# Antibody Fv design against a DUF6916 domain-containing protein from Pseudomonadota

Target sequence: MTTELTLDLFSPLVGQPFALDGAPEGPGLELVEATALPAQPAAPRHTPFSLVFRAADATGLAQGMARLHHARLGPVELFLVPVGQDAAGRYFQALFN

Starting Fv, numbered sequentially along each chain: VH: EVQLQQSGPELVKPGASVKMSCKASGYTFTNDFMHWVKQKPGQGLEWIGFIWPIADFIKYNEKFKGKATLTSDKSSSTAYMELSSLTSKDSAVYYCAREGGGRSSDFYWGQGTTLTVSS VL: DVLMTQTPLSLPVSLGDQASISCRSSQSLRWFFFRDFLEWYLQKPGQSPKLLIYKASKQASGVPDRFSGSGSGTDFTLKISRVEAEDLGVYYCFQTFDEPQTFGGGTKLEIK

Here is the predicted structure of the unmutated complex.
């Protein structure tokens, strides 16, 4: 049975690494924020949320669909949008509407 | 302080089932992973699986599918493991162990529950 | 399954000696640049396992400074700089990189 992705699954994982699935030596991301969003008209989800990831090495990462892997949660598919950068890395946001 | 209090020793007959408990305190029970581990007398440790109570997300070692069933009760912060169709091979000490879900991934272990399946 | 091979199986020591325990995994436990999914435990007679080292090299809270972990990838070492009587027991390495999660076979630290 596939687990539905919810904010409650991700909130406890803030601070943990996520990998690109199938490429354990590839770029990794740290989940740095998990935040509820206001409900939107026509949104397919009643409890929308936002995830922000940081990549210390963003080589090969671009806007688009990414399949990520968490050691305990397993694979998740996310649409990542670049949303900034600082000395610690580049930040990507995934929205769950 | 993290504390895991496991249920007391069990003496059961072959073919029966047993359900043991692990009551947690000192952390947010739903946020962290609760592992179960088997240790036969004088032998090493064998991982059974974990439950992540926030979503009832469960992973099993394939060797224990059909033998062990993991559940939790969020309101009492208690994790459970039920072992079915018991044989003498199931006699062991069973531990629960909490793995933190945040930046610190520390493991903390309960005191163990001794199961004896008498022939 | 990831095979965890510990050596030696038994390690007789005198109090005050340095002790060194090796753990080798059948595949890399390195998850990117973040951490190795390798832990060290001590189980004293009649007690539950106690975490000593996590992420291959990080001391757990309350663990004496004489315990240190090193290594990366597939080869890991636990060192005890000066063995004390309270350090006697069985040491296990544990990988949480891949499922099923697996333990090493154990190393019994005992007095000569």
């Amino acid at each position: 049975m596939t687990t539905e992705l919810t904010l409650d699954l991700f909130s406890p994982l803030v601070g943990q690494p996520f990998a690109l699935d199938g490429a354990p030596e590839g770029p990794g991301l740290e989940l740095v924020e998990a935040t509820a969003l206001p409900a939107q008209p026509a949104a397919p989800r009643h409890t929308p949320f936002s995830l922000v990831f940081r990549a210390a090495d963003a080589t090969g990462l671009a806007q688009g669909m990414a399949r990520l892997h968490h050691a305990r949660l397993g694979p998740v598919e996310l649409f990542l949008v670049p949303v900034g950068q600082d000395a610690a890395g580049r930040y990507f946001q995934a929205l769950f509407n | 302080e993290v504390q895991l209090q496991q249920s007391g020793p069990e003496l059961v007959k072959p073919g029966a089932s047993v359900k043991m408990s692990c009551k947690a305190s000192g952390y947010t029970f739903t946020n962290d992973f609760m592992h179960w581990v088997k240790q036969k007398p004088g032998q090493g440790l064998e991982w059974i699986g974990f439950i992540w109570p926030i979503a009832d997300f469960i992973k099993y070692n394939e060797k224990f599918k059909g033998k062990a069933t993991l559940t939790s009760d969020k309101s009492s912060s208690t994790a459970y493991m039920e072992l079915s169709s018991l044989t003498s091979k199931d006699s062991a000490v069973y531990y629960c162990a909490r793995e933190g879900g945040g930046r610190s991934s520390d493991f903390y272990w309960g005191q163990g529950t001794t199961l004896t399946v008498s022939s | 399954d990831v095979l965890m091979t510990q050596t030696p199986l038994s390690l007789p020591v005198s109090l005050g000696d340095q002790a060194s325990i090796s753990c080798r995994s059948s595949q890399s436990l390195r998850w990117f640049f973040f951490r190795d999914f390798l832990e060290w435990y001590l189980q004293k007679p009649g007690q539950s396992p106690k975490l000593l080292i996590y992420k291959a090299s990080k001391q757990a809270s309350g663990v004496p400074d004489r315990f240190s972990g090193s290594g990366s990838g597939t080869d890991f070492t636990l060192k005890i700089s000066r063995v004390e009587a309270e350090d006697l027991g069985v040491y296990y390495c544990f990988q949480t990189f891949d499922e099923p999660q697996t333990f090493g076979g154990g190393t019994k630290l005992e007095i000569k």

All structures and binding effects here are model predictions, and experiments might show something different.

## 1. Heavy-chain positions 54 and 55

The first candidate changed heavy-chain I to F at position 54 and A to I at position 55. By the model, it was less likely to bind than the starting design, which remained the current lead. In CDR-H2, I54 had rested against the target's D8 and P12, and A55 against its L9. The candidate could not be placed reliably, perhaps because two larger side chains crowded this short target helix.

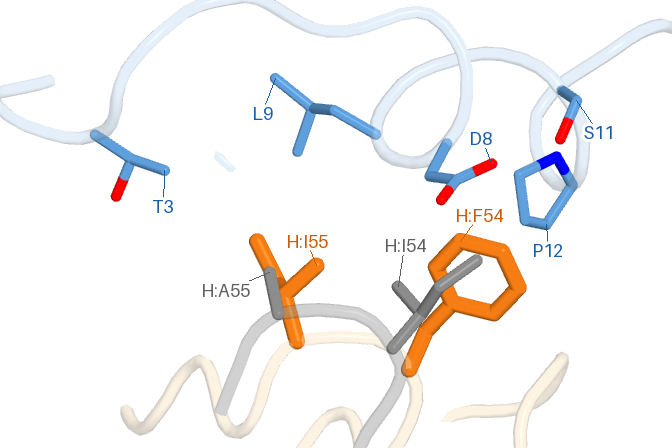
Heavy-chain I to F at position 54 and A to I at position 55 near target D8, L9 and P12, with old side chains gray, new ones orange and target residues blue. Here and below, any dashes link polar atoms that lie close in one sampled model; the discussion ignores those that don't recur across predictions.

## 2. Heavy-chain positions 99 and 103

Two CDR-H3 edits, heavy-chain E to D at position 99 and R to Y at position 103, lowered the predicted likelihood of binding. E99 had formed a salt bridge with target R72, while R103 had paired with target E30 and lain against G15. No dependable pose emerged. Aspartate has less reach than glutamate and tyrosine has no positive charge, so either bridge could have suffered.

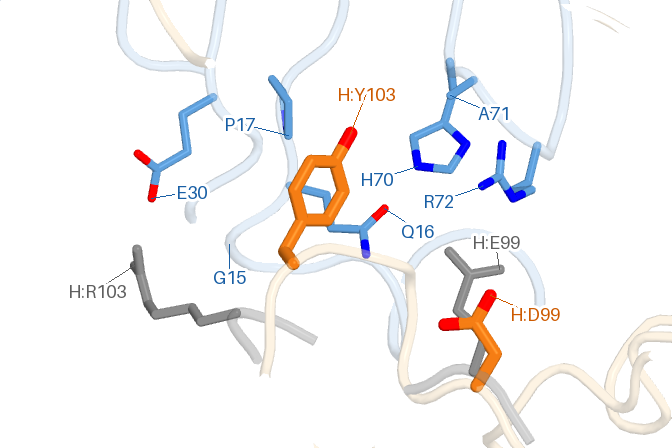
Heavy-chain E to D at position 99 and R to Y at position 103, laid onto the earlier pose near target R72, G15 and E30.

## 3. Heavy-chain position 101 and light-chain position 96

With heavy-chain G to L at position 101 and light-chain T to Q at position 96, the model found binding about as likely as before, and the current lead stayed. L101 kept a backbone hydrogen bond to target Q16 and added contact with P12. Q96 retained only the backbone bond of threonine's two hydrogen bonds to target R72. Heavy-chain G102 also lost its bond to Q16, and A55 and R103 lost some packing, so gains and losses may have cancelled.

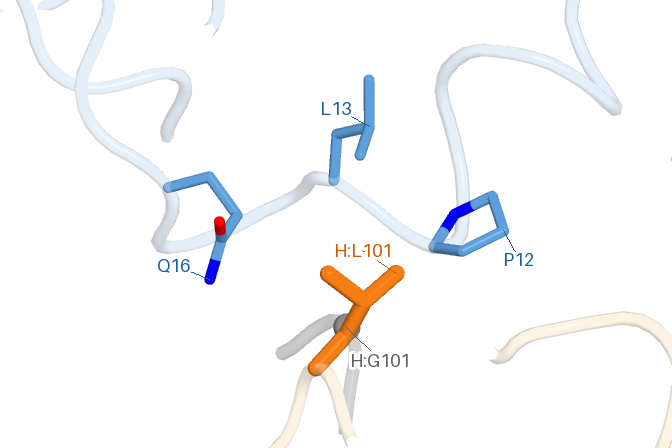
Heavy-chain G to L at position 101 beside target P12, L13 and Q16.

## 4. Light-chain position 30

A single CDR-L1 edit, light-chain R to N at position 30, made binding less likely in the model. R30 had no persistent contact with the target, yet the candidate's pose was uncertain. The contacts did not explain this, though the arginine may have influenced loop shape or overall charge.

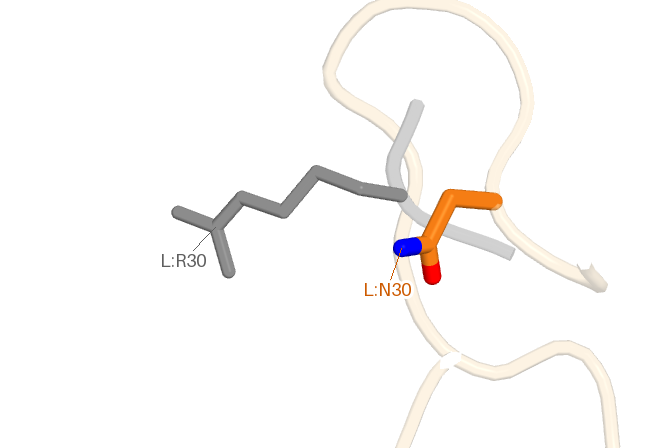
Light-chain R to N at position 30, with no target residue near enough to draw.

## 5. Heavy-chain position 33

Changing heavy-chain F to Y at position 33 left the Fv far less likely to bind, by the model. This CDR-H1 ring had lain against target R72, and the tyrosine version found no convincing placement. Because the edit added only a hydroxyl, the site probably had little tolerance for extra length or polarity.

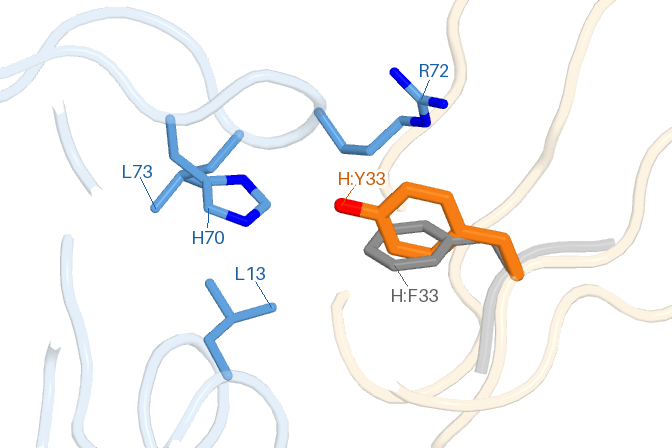
Heavy-chain F to Y at position 33, laid onto the earlier pose among target L13, H70, R72 and L73.

## 6. Heavy-chain positions 50 and 52

This candidate combined heavy-chain F to Q at position 50 with W to V at position 52. Its predicted chance of binding fell sharply. In CDR-H2, F50 had flanked target R72, and W52 had covered target L9, P12 and L13. Without the two rings, the model settled on no clear complex. Lost nonpolar surface was a plausible cause, although neither edit could be blamed alone.

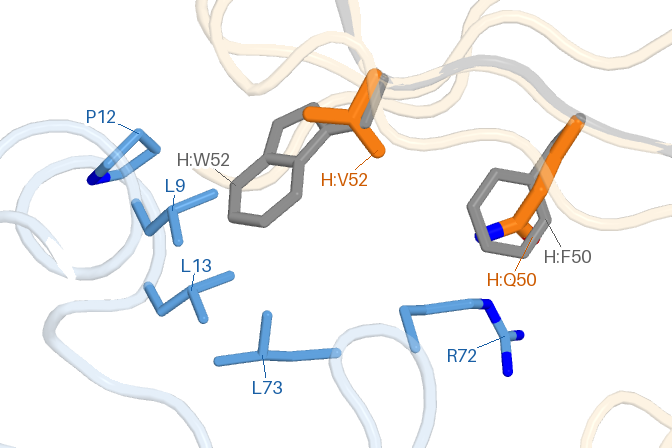
Heavy-chain F to Q at position 50 and W to V at position 52, laid onto the earlier pose near target L9, P12, L13 and R72.

## 7. Heavy-chain position 33 and light-chain position 34

Heavy-chain F to I at position 33 came with light-chain F to P at position 34, and the model rated the pair much less likely to bind. The heavy-chain ring had contacted target R72, and the light-chain ring P17 and G28. The new pose was unreliable. Isoleucine offers arginine no flat aromatic face, and proline may have distorted CDR-L1. Taken with candidate 5, this suggested that heavy-chain position 33 needed phenylalanine's particular shape.

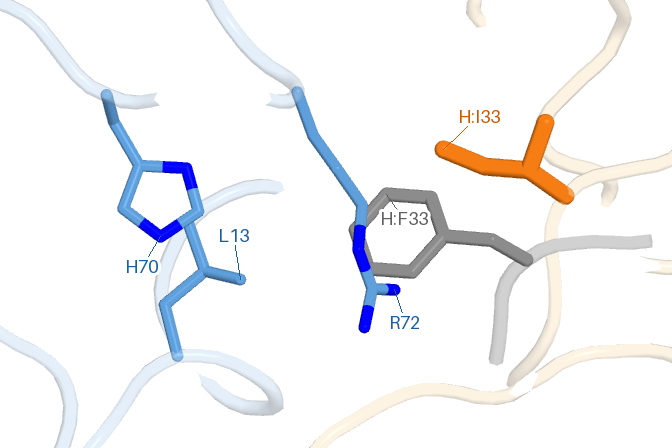
Heavy-chain F to I at position 33 near target L13, H70 and R72.

## 8. Heavy-chain position 31 and light-chain position 32

After heavy-chain N to M at position 31 and light-chain F to V at position 32, the modelled likelihood of binding was essentially unchanged, and the edits were not kept. M31 touched target P12, as asparagine had. Light-chain F32 had spread over target A19 and P24 through G28. Valine covered less of that loop but reached P17 and made a backbone-to-backbone hydrogen bond with P24. Light-chain S28 and R30 also engaged target E25, so CDR-L1 seemed able to compensate for the missing ring.

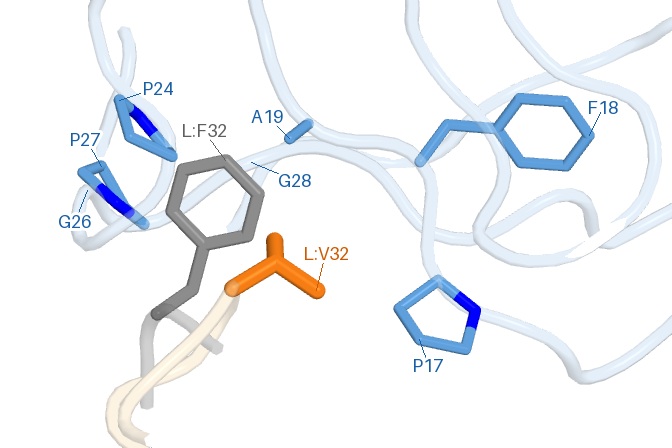
Light-chain F to V at position 32 beside target P17, A19, P24, P27 and G28.

## 9. Heavy-chain position 106 and light-chain position 33

The edits were heavy-chain D to E at position 106 and light-chain F to G at position 33. By the model, this candidate was more likely to bind, and it became the current lead. Neither position, in CDR-H3 and CDR-L1 respectively, touched the target consistently before or after. Elsewhere, heavy-chain A55 lost target L9 and light-chain W31 lost H69. The contacts therefore did not account for the gain, and the credit could not be divided.

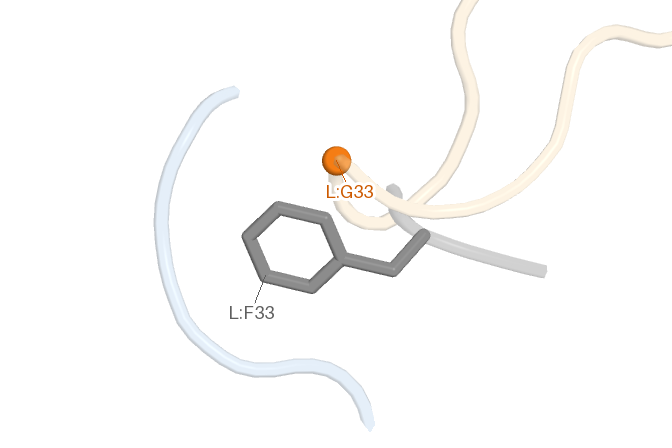
Light-chain F to G at position 33, with no target residue close enough to show.

## 10. Heavy-chain positions 99 and 100

Heavy-chain E to V at position 99, together with G to Q at position 100, made predicted binding far less likely than for the current lead. E99 had supplied the salt bridge to target R72, whereas G100 had only grazed Q16. The candidate had no well-defined pose. Valine cannot pair with arginine, and replacing glycine may have strained CDR-H3. Both candidates that altered E99 fared worse, though each carried a second edit.

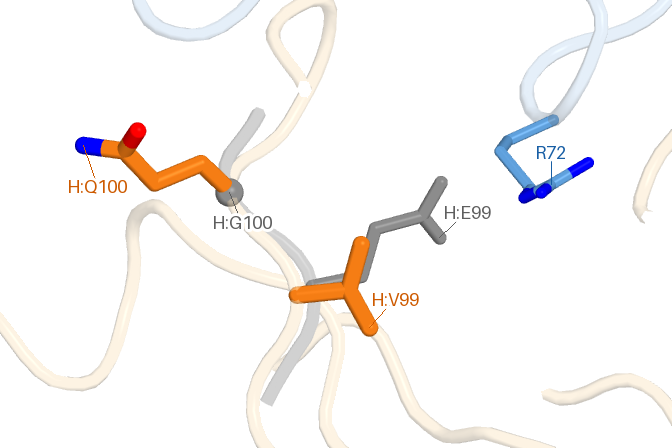
Heavy-chain E to V at position 99 and G to Q at position 100, laid onto the earlier pose beside target R72.

## 11. Heavy-chain positions 33 and 57

Here the heavy chain received F to Y at position 33 and F to Y at position 57. The model judged binding much less likely. F33 had sat against target R72 and F57 against L73, and the edited Fv could not be positioned with confidence. The position 33 edit had caused a large drop alone in candidate 5, so little could be learned about position 57.

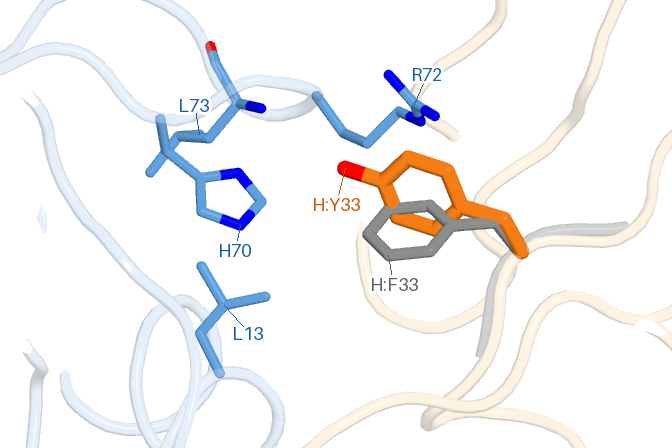
Heavy-chain F to Y at position 33, laid onto the earlier pose near target L13, H70, R72 and L73.

## 12. Light-chain positions 96 and 101

Two CDR-L3 edits, light-chain T to Q at position 96 and Q to D at position 101, left the candidate about as likely to bind, by the model. Neither was carried forward. Position 96 lost its backbone hydrogen bond to target R72. D101 formed a salt bridge with that arginine, which glutamine had only brushed, and light-chain E99 formed another. Since heavy-chain E99 already paired with R72, further acids may have added little, or merely offset the lost bond.

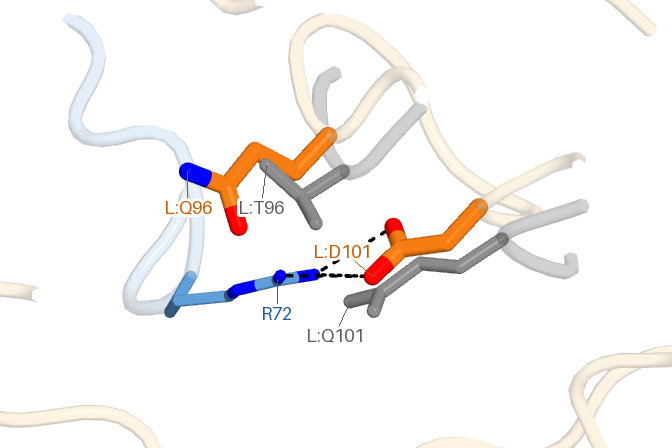
Light-chain T to Q at position 96 and Q to D at position 101 around target R72.

## 13. Light-chain position 33

Light-chain G to L at position 33 raised the predicted likelihood of binding, and this candidate took over as the current lead. Glycine had made no lasting contact, but leucine nestled against target P17, F18, A19 and P27. Light-chain W31 traded target P17 and H70 for D21 and P24, while F32 left A19 and gained a backbone bond with P24. The original phenylalanine had not engaged this largely nonpolar patch either, so the benefit probably reflected leucine's fit and a resettled loop more than greasiness alone.

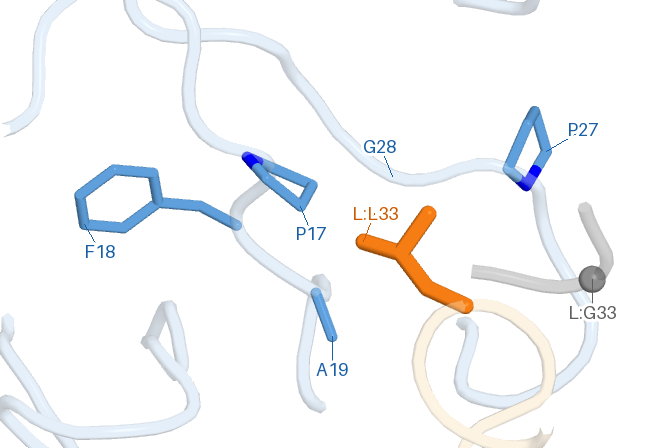
Light-chain G to L at position 33 against target P17, F18, A19 and P27, with the old binder laid onto the new pose.

## 14. Heavy-chain position 101 and light-chain position 31

Pairing heavy-chain G to A at position 101 with light-chain W to Y at position 31 gave a candidate the model found more likely to bind. It became the current lead. A101 preserved the backbone bond to target Q16 and added contact with P12, as leucine had in candidate 3, but without costing heavy-chain G102 its bond. Y31 kept tryptophan's contacts with target A19, D21 and P24, added H69, and hydrogen-bonded to D21, presumably through its hydroxyl. Either edit or both could have produced the gain.

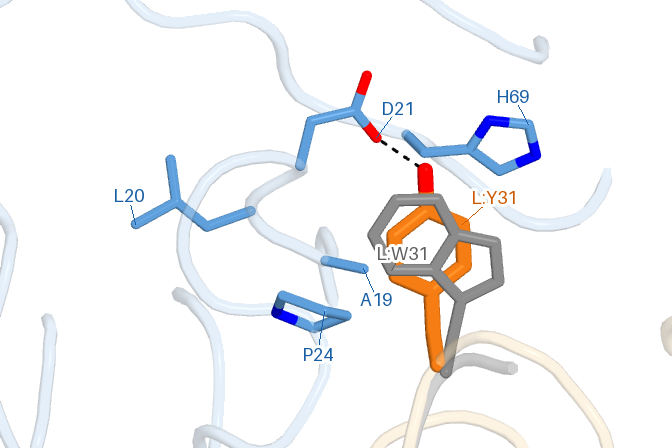
Light-chain W to Y at position 31 among target A19, D21, P24 and H69.

## 15. Heavy-chain position 52

With heavy-chain W to L at position 52, binding became less likely by the model, so the current lead stood. Tryptophan had spanned target L9, P12 and L13, whereas leucine reached only P12. Heavy-chain F33 and A55 picked up the two leucines, but N31 lost P12 and light-chain Y31 lost D21. In line with candidate 6, a smaller aliphatic side chain seemed unable to replace the broad ring.

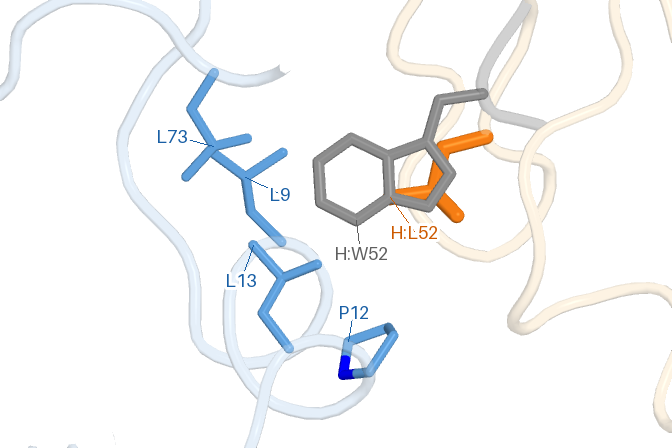
Heavy-chain W to L at position 52 near target L9, P12 and L13.

## 16. Light-chain positions 32 and 34

The light-chain edits F to A at position 32 and F to K at position 34 made no clear difference to the predicted chance of binding, and the current lead was retained. A32 kept the backbone bond with target P24, which needs no particular side chain. F34, by then resting on target A19, H69, H70 and A71, gave way to a lysine with no stable contact. Light-chain Y31 lost its hydrogen bond to D21, but S28 and R30 engaged target E25, as in candidate 8, possibly making up the difference.

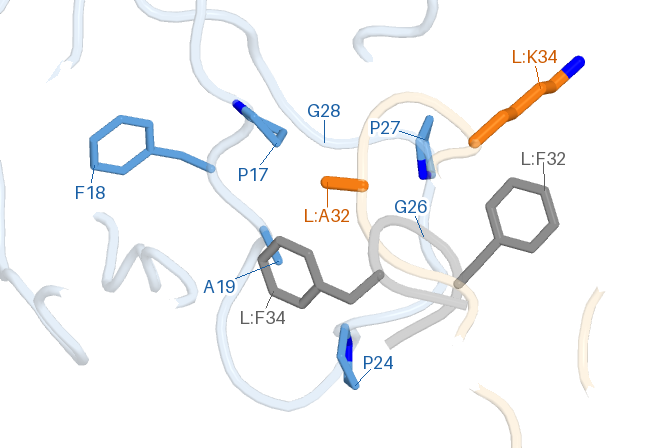
Light-chain F to A at position 32 and F to K at position 34 near target P17, A19, P24 and P27, with the old binder laid onto the new pose.

## The final design and the target's preferences

Candidate 14 was the best overall, with a confidently modelled interface and a far higher predicted likelihood of binding than the start. It carried heavy-chain G to A at position 101 and D to E at position 106, plus light-chain W to Y at position 31 and F to L at position 33.

Final sequence: VH: EVQLQQSGPELVKPGASVKMSCKASGYTFTNDFMHWVKQKPGQGLEWIGFIWPIADFIKYNEKFKGKATLTSDKSSSTAYMELSSLTSKDSAVYYCAREGAGRSSEFYWGQGTTLTVSS VL: DVLMTQTPLSLPVSLGDQASISCRSSQSLRYFLFRDFLEWYLQKPGQSPKLLIYKASKQASGVPDRFSGSGSGTDFTLKISRVEAEDLGVYYCFQTFDEPQTFGGGTKLEIK

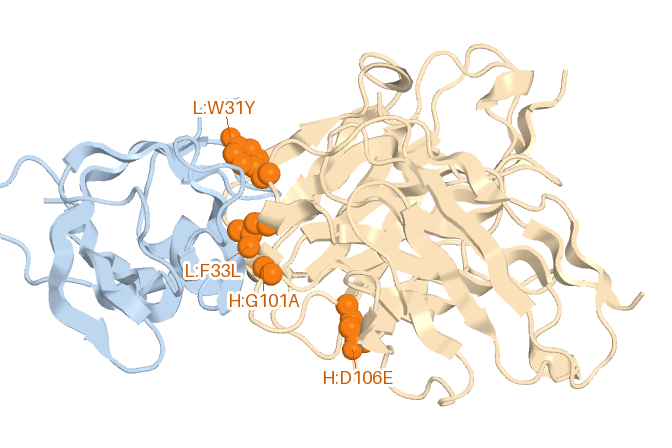
The final complex, with the target pale blue, the binder pale orange and the side chains that differ from the start as orange spheres.

The predictions favored surrounding target R72 with phenylalanines at heavy-chain positions 33 and 50, a glutamate at heavy-chain 99 and a backbone bond from light-chain 96. On the target helix, they favored tryptophan at heavy-chain 52 across L9, P12 and L13, with modest side chains at 54 and 55. In CDR-H3, the favored design had small residues at 101 and 102 bonding to target Q16, and R103 pairing with target E30.

In CDR-L1, the clearest preference was leucine at light-chain 33 against target P17, F18 and A19. Tyrosine at 31 appeared to suit target D21, although it was never tested alone. The rings at light-chain 32 and 34 looked replaceable, and extra acids near target R72 brought no net predicted gain.

The predictions argued against tyrosine at heavy-chain 33, leucine at heavy-chain 52 and asparagine at light-chain 30. On the weaker evidence of paired edits, they also discouraged isoleucine at heavy-chain 33, enlarging heavy-chain 54 and 55, disturbing the heavy-chain salt bridges, and placing proline at light-chain 34.